# Side-chain changes in a nanobody against an AsnC/Lrp domain

The target is an AsnC/Lrp ligand binding domain-containing transcription regulator from the TACK group, possibly a single domain of it: MKAFVEIKIEAGANIERIIQLLRSTEGVKEAFAVTGHTDIIASVEASDLKGIADVVTQKIHAIKGIDNTETMVCVED

The starting binder is a nanobody (VHH): QVQLQESGGGLVQAGGSLRLSCAASGSSLRISNVGWYRQAPGKQREFVAISDDNDAEYAGSVKGRFTISRDNAKNTVYLQMNSLEPEDTAVYYCNVMRDYTEYWGQGTQVTVSA

Here is the predicted structure of the unmutated complex.
């Protein structure tokens, strides 16, 4: 199961540090700084919806400097 | 290109201390985010510590026992590990991010015996 996570960071946070931590997080496959309404797009993989939720809530949100996330679960395989 | 070489690993008894070093070449560490990660056999690599010029951050399991530091004149980052426990046994990796590119060392083995 795959999801994309839009990540907004706190003002003054070190975005490269957050990406470094994201890319080393279990369940996170990719993380990129982006332009637009959000700061980072990450891809997350897990066996089920609970696994996606656990990566986001337990691992991604544990990273210092993250303000807000929105998770978009892929409707295709 | 940044090249990283870890050293200072070895065998130590529980309660002991080690200081790991990560020497960088090809670029200055001054403007880079530098981290330490570890991987125990059969487990995924896990975060240990990260620093930039201003701040340091630690995994909860090592906070208070481990200290990351740097010597910009020697272009070297250190991990001081105190009060070592058997669960700290792992290969320790130095990691640098610069311009959204990650560089990894080859790792140094730390073994903590009961």

The target site comprises helical residues E16, R17, I19, Q20, L21, R23, S24 and K59, with N14, T25, E26 and K64 in loops. Numbering is sequential along each chain and follows no antibody scheme.

All structures and effects described here are computed, and none has been confirmed by experiment. Each step changes the template, meaning the best design so far. The first template is the starting nanobody, which the prediction cannot place reliably on the target.

## Step 1: N95R and D99R

The N95R/D99R variant is predicted to bind less well. Two CDR3 positions gain long, positively charged side chains, one at the expense of an acid. Neither template nor variant has a dependable pose, so contacts cannot explain the decline. The starting design stays.

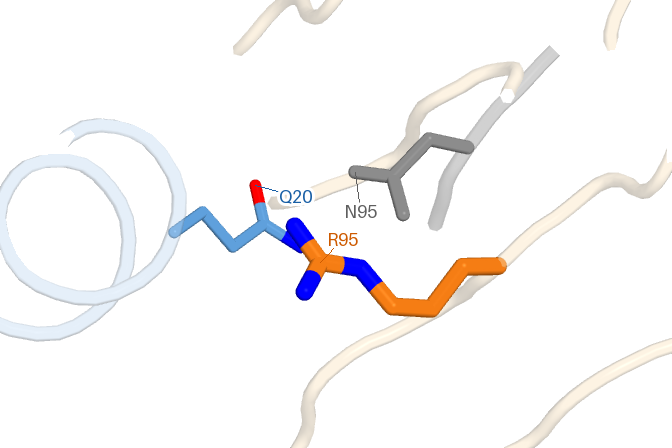
Binder change N95R beside target Q20, with the old side chain gray, the new one orange and target residues blue. Throughout, dashed lines are the polar contacts of just the one model drawn; the text goes by what most predictions agree on, which may be fewer bonds.

## Step 2: V34Q and M97Q

V34Q with M97Q leaves the predicted hold on the target looser. Polar amides replace hydrophobic side chains in CDR1 and CDR3. This could cost nonpolar contact or disturb the nanobody itself, but the placement is still too uncertain to tell. Neither change is kept.

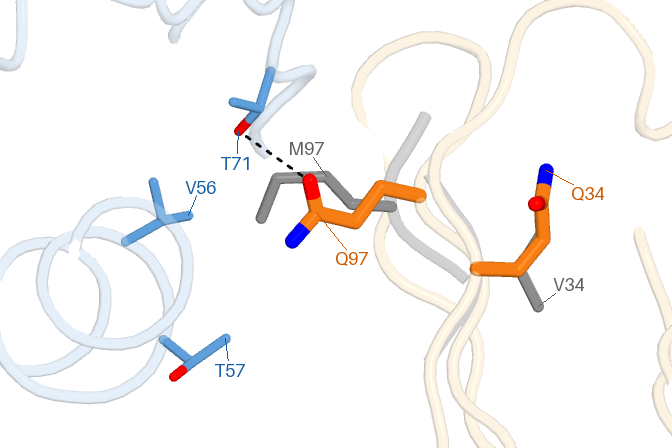
V34Q and M97Q with target V56, T57 and T71, the old binder laid onto the new pose.

## Step 3: N33D

With N33D, predicted binding improves. A defined pose emerges in which D33, in CDR1, lies against target R17, forms a salt bridge with it and hydrogen-bonds to target N14. Aspartate is nearly the same shape as asparagine, so the gain probably comes from placing a negative charge beside the arginine. This variant becomes the template.

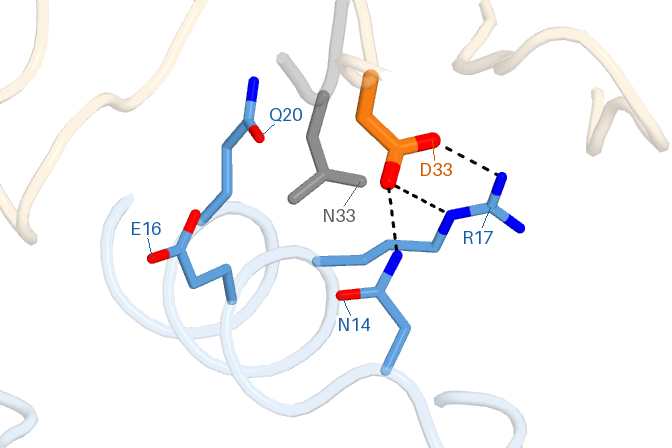
N33D with target N14, E16, R17 and Q20.

## Step 4: D33E and I50F

The computed verdict on D33E with I50F is strongly detrimental. In the template, D33 pairs with target R17, while I50 in CDR2 rests against target R17, Q20 and L21. The variant has no reliable pose. Glutamate keeps the charge but reaches farther, and phenylalanine is bulkier than isoleucine, so either might spoil a close fit. Both are dropped.

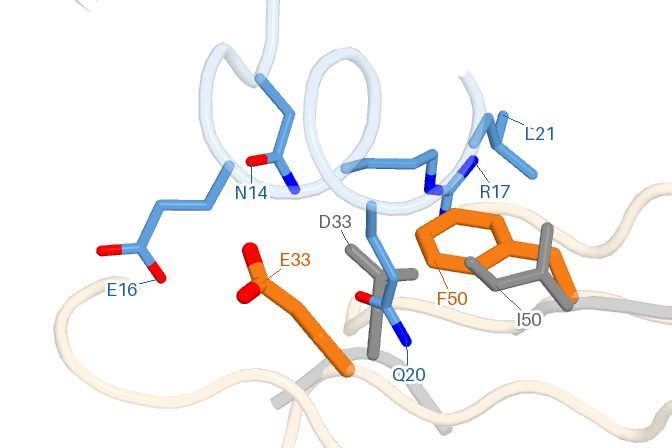
D33E and I50F laid onto the template's pose, with target N14, R17, Q20 and L21.

## Step 5: R98Q

R98Q loosens the modelled grip. R98, in CDR3, has no consistent contact with the target, yet replacing it with neutral glutamine leaves the pose uncertain. The contacts offer no explanation, and the template keeps R98.

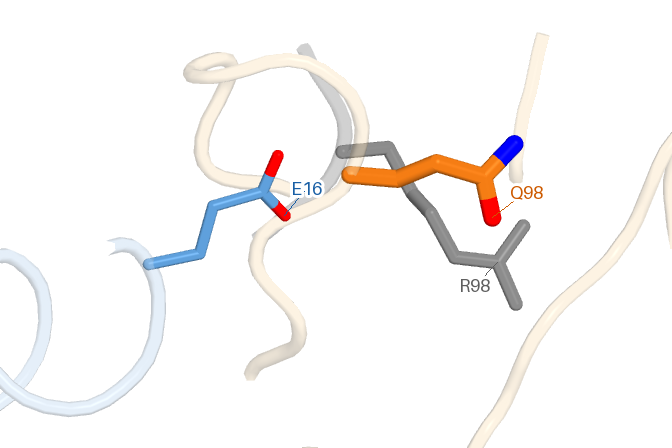
R98Q with target E16.

## Step 6: D33Q and Y100S

Under D33Q and Y100S, predicted binding worsens sharply. The template's Y100, in CDR3, leans on target E16, I19 and A33, and its backbone hydrogen-bonds to target R23. Serine offers little of that surface, while glutamine at binder position 33 cannot form a salt bridge with R17. Either loss could explain why the pose is no longer defined. The template stands.

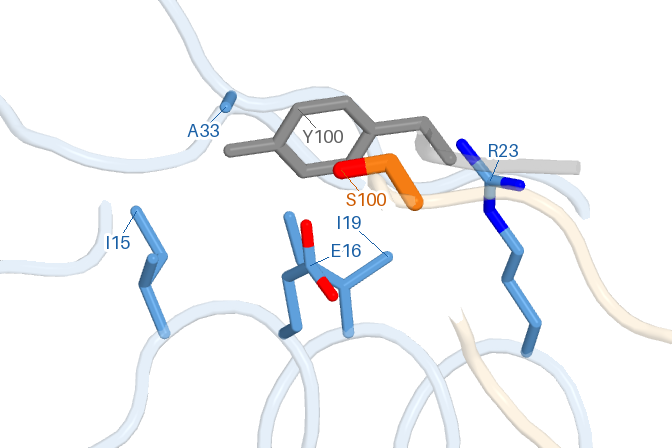
Y100S laid onto the template's pose, with target E16, I19, R23 and A33.

## Step 7: E57D and Y100D

The E57D/Y100D variant is expected to bind far less well. E57, in CDR2, forms a salt bridge with target R17 and touches target K64, and a shorter acid may not reach them. Aspartate at 100 would trade the aromatic ring for a negative charge near target E16. No dependable pose remains, and both changes are discarded.

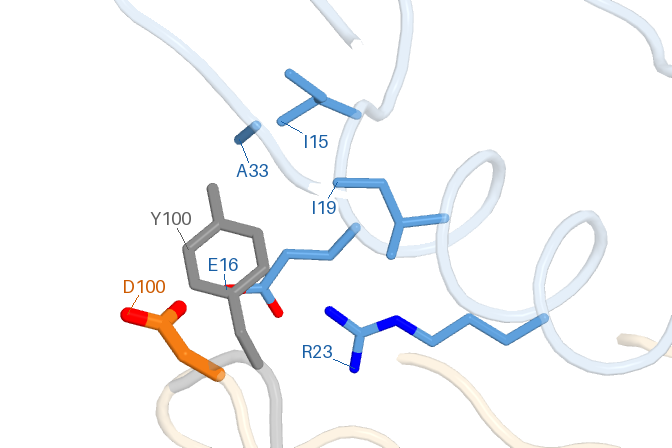
Y100D laid onto the template's pose, with target E16, I19, R23 and A33.

## Step 8: Y100K

Y100K leaves the predicted hold much looser. Lysine could in principle pair with target E16, but the variant cannot be placed with confidence. As the only change, it suggests that this template relies on the tyrosine's broad contact with target E16, I19 and A33. Y100 stays.

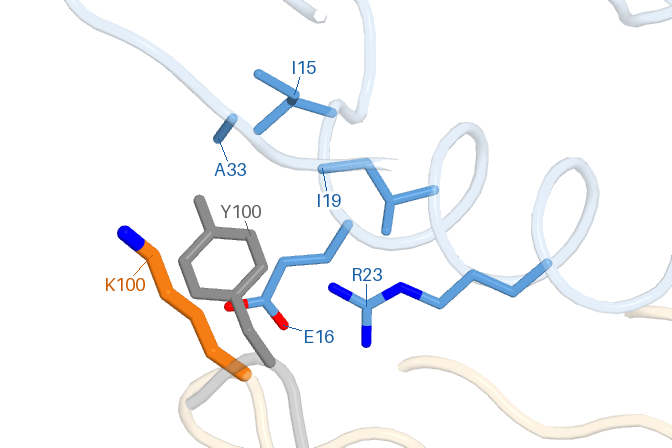
Y100K laid onto the template's pose, with target E16, I19, R23 and A33.

## Step 9: S32K and E102L

With S32K and E102L, computed binding improves greatly. In CDR1, S32 had no lasting contact, whereas K32 forms a salt bridge with target E16. In CDR3, E102 lay against target R23, and L102 covers both R23 and S24. A complementary charge and added nonpolar surface are both plausible gains, though their shares cannot be separated.

The wider interface also shifts. The backbone of binder R45 gains a hydrogen bond to target E26, and binder N95 gains one to target S24. The hydrogen bonds from binder D33 to N14 and binder Y37 to S24 disappear, as does the contact of Y100 with E16. Both changes enter the template.

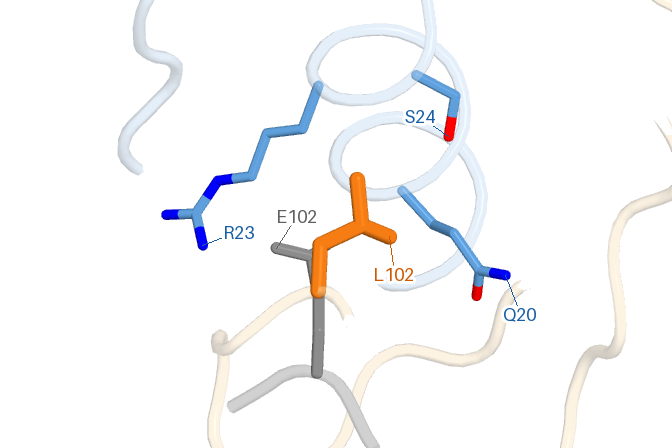
E102L with target Q20, R23 and S24.

## Step 10: M97F and L102S

The predicted effect of M97F with L102S is severely detrimental. M97 lies across target I19, Q20 and R23, while F97 keeps the first two and exchanges R23 for E16. S102 hydrogen-bonds to target Q20 but gives up the leucine's contacts with R23 and S24.

Elsewhere, binder Y37, D55 and Y100 gain contacts, but the binder loses its K32 salt bridge to E16 and its hydrogen bonds from the D33 backbone to Q20 and from Q44 to K59. The new interactions apparently fail to repay the losses, and the template is retained.

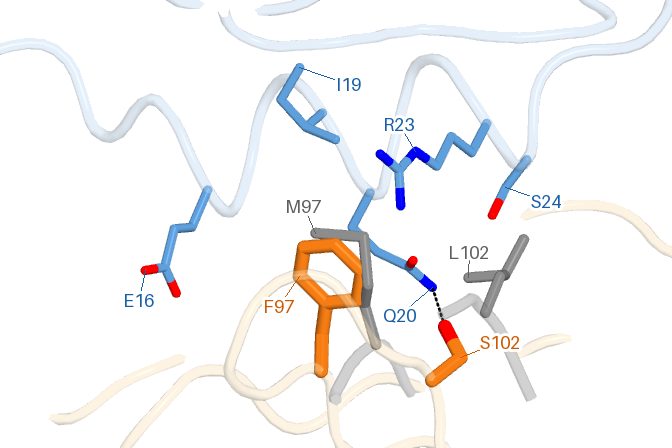
M97F and L102S with target E16, I19, Q20, R23 and S24.

## Step 11: D33Y and I50N

D33Y with I50N greatly weakens the modelled hold. Tyrosine removes the charge that D33 presents to target R17, and asparagine puts a polar group where I50 meets target R17, Q20 and L21. The pose becomes unreliable, with either change a possible cause. Neither is carried forward.

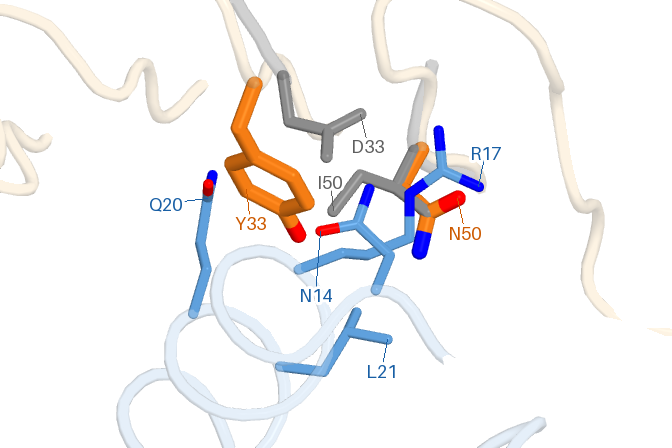
D33Y and I50N laid onto the template's pose, with target N14, R17, Q20 and L21.

## Step 12: I50D and E57D

For I50D with E57D, predicted binding is far worse. An extra acid near target R17 might seem attractive, but I50 also covers the hydrophobic target L21, where burying a carboxylate is likely to be costly. Shortening E57 may also strain its salt bridge to R17. The variant has no settled placement and is set aside.

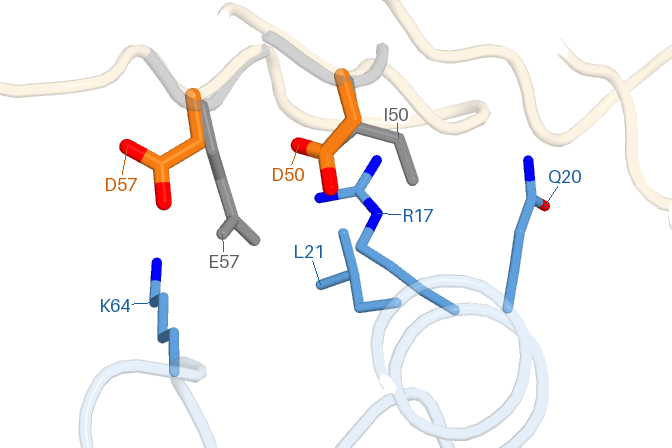
I50D and E57D laid onto the template's pose, with target R17, Q20, L21 and K64.

## Step 13: D55Y and L102M

The D55Y/L102M variant is computed to bind less well. In CDR2, Y55 still touches target R17 but cannot keep the salt bridge that D55 made. M102 contacts target Q20 and R23, where leucine contacted R23 and S24. Binder Y100 regains E16, but the salt bridges from K32 to E16 and from E57 to R17 are lost. Weaker charge pairing is a plausible cause, and the template is unchanged.

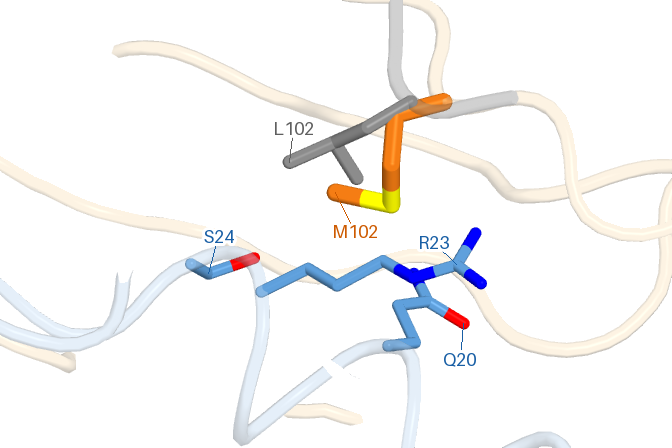
L102M with target Q20, R23 and S24.

## Step 14: G35R

G35R leaves the expected grip far looser. G35, in CDR1, only grazes target Q20, and the arginine variant has no reliable pose. Glycine may matter here for the room it leaves, since a large cationic side chain could crowd the target helix or neighbouring binder residues. G35 stays.

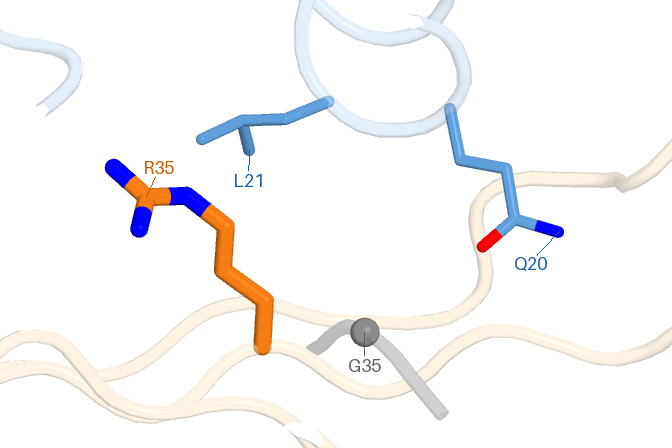
G35R with target Q20 and L21.

## Step 15: R98Q and Y100K

With R98Q and Y100K together, predicted binding improves. Neither R98 nor Q98 makes a persistent target contact. K100 keeps the backbone hydrogen bond to target R23 and loses the tyrosine's packing against that residue, so direct contacts do not explain the gain.

Each change was detrimental alone on the earlier template. Since then, Y100 has ceased to rest on target E16, I19 and A33, which may make its ring dispensable. The pair also moves a positive charge along CDR3 without altering the net charge. Both changes join the template.

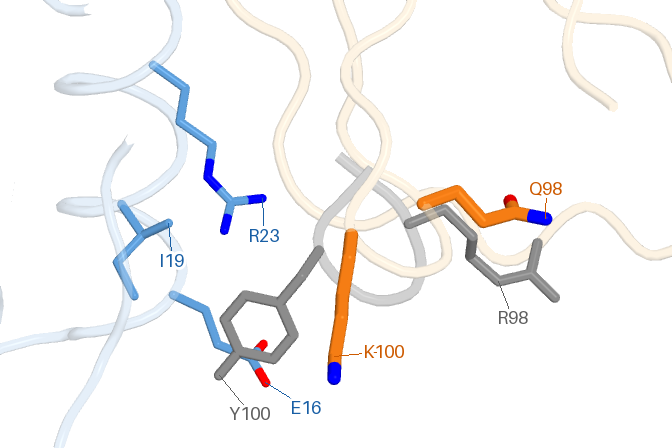
R98Q and Y100K with target E16, I19 and R23.

## Step 16: S51N

The modelled verdict on S51N is strongly detrimental. S51 only brushes target R17, but it sits in CDR2 between I50 and D52, which both engage that arginine. The larger asparagine may distort this segment, although the variant's pose is too uncertain to confirm it. S51 is retained.

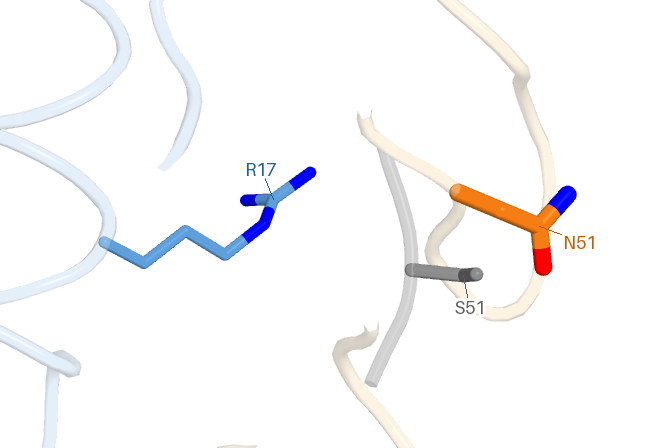
S51N with target R17.

## Step 17: D52Q and E57D

D52Q with E57D makes the predicted hold much weaker. Both template residues form salt bridges with target R17, and E57 also touches K64. One acid is neutralized and the other shortened, and no dependable pose survives. Every variant carrying E57D has fared badly, but always with a second change, so its own cost is unknown. Neither change is kept.

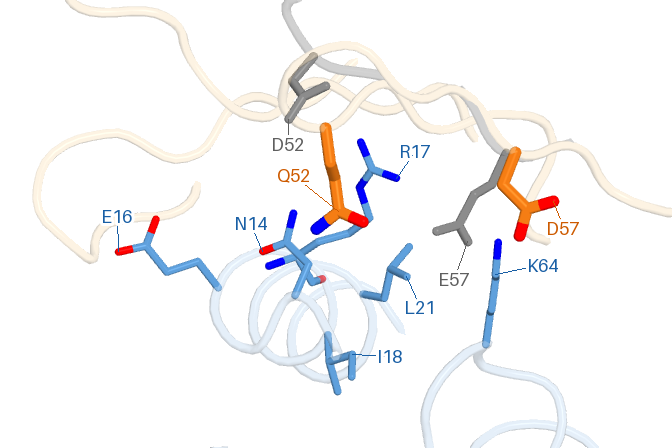
D52Q and E57D laid onto the template's pose, with target R17, L21 and K64.

## The resulting design

The best design is the template from step 15, carrying S32K, N33D, R98Q, Y100K and E102L. It has a confidently modelled interface and is predicted to bind far better than the start.

Its sequence: QVQLQESGGGLVQAGGSLRLSCAASGSSLRIKDVGWYRQAPGKQREFVAISDDNDAEYAGSVKGRFTISRDNAKNTVYLQMNSLEPEDTAVYYCNVMQDKTLYWGQGTQVTVSA

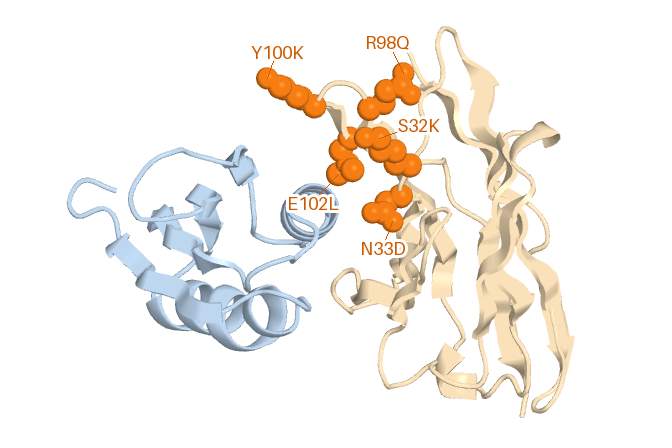
The final complex, with the target pale blue, the binder pale orange and side chains that differ from the start as orange spheres.

## What the target asks of a binder

The predictions favor a cluster of acids around target R17, supplied by binder D33, D52, D55 and E57, with a basic residue at 32 to meet target E16. The clearest evidence is for D33, the only change that helps on its own.

Beside these charges, the predictions favor aliphatic side chains along the target helix: I50 against R17 and L21, M97 against I19, Q20 and R23, and L102 against R23 and S24. Binder N95 adds hydrogen bonds to Q20 and S24. The framework extends the interface, with F47 on target L21, Y37 and W104 on S24, and Q44 and R45 reaching E26 and, between them, K59 and the S24 backbone. Position 100 contributes through its backbone to R23, and its preferred side chain appears to depend on the surrounding sequence.

The predictions argue against enlarging G35 or S51, even though both make little contact. They also disfavor neutralizing or resizing the acids around R17 and putting polar or aromatic residues in place of I50, M97 or L102, although that evidence comes from paired changes.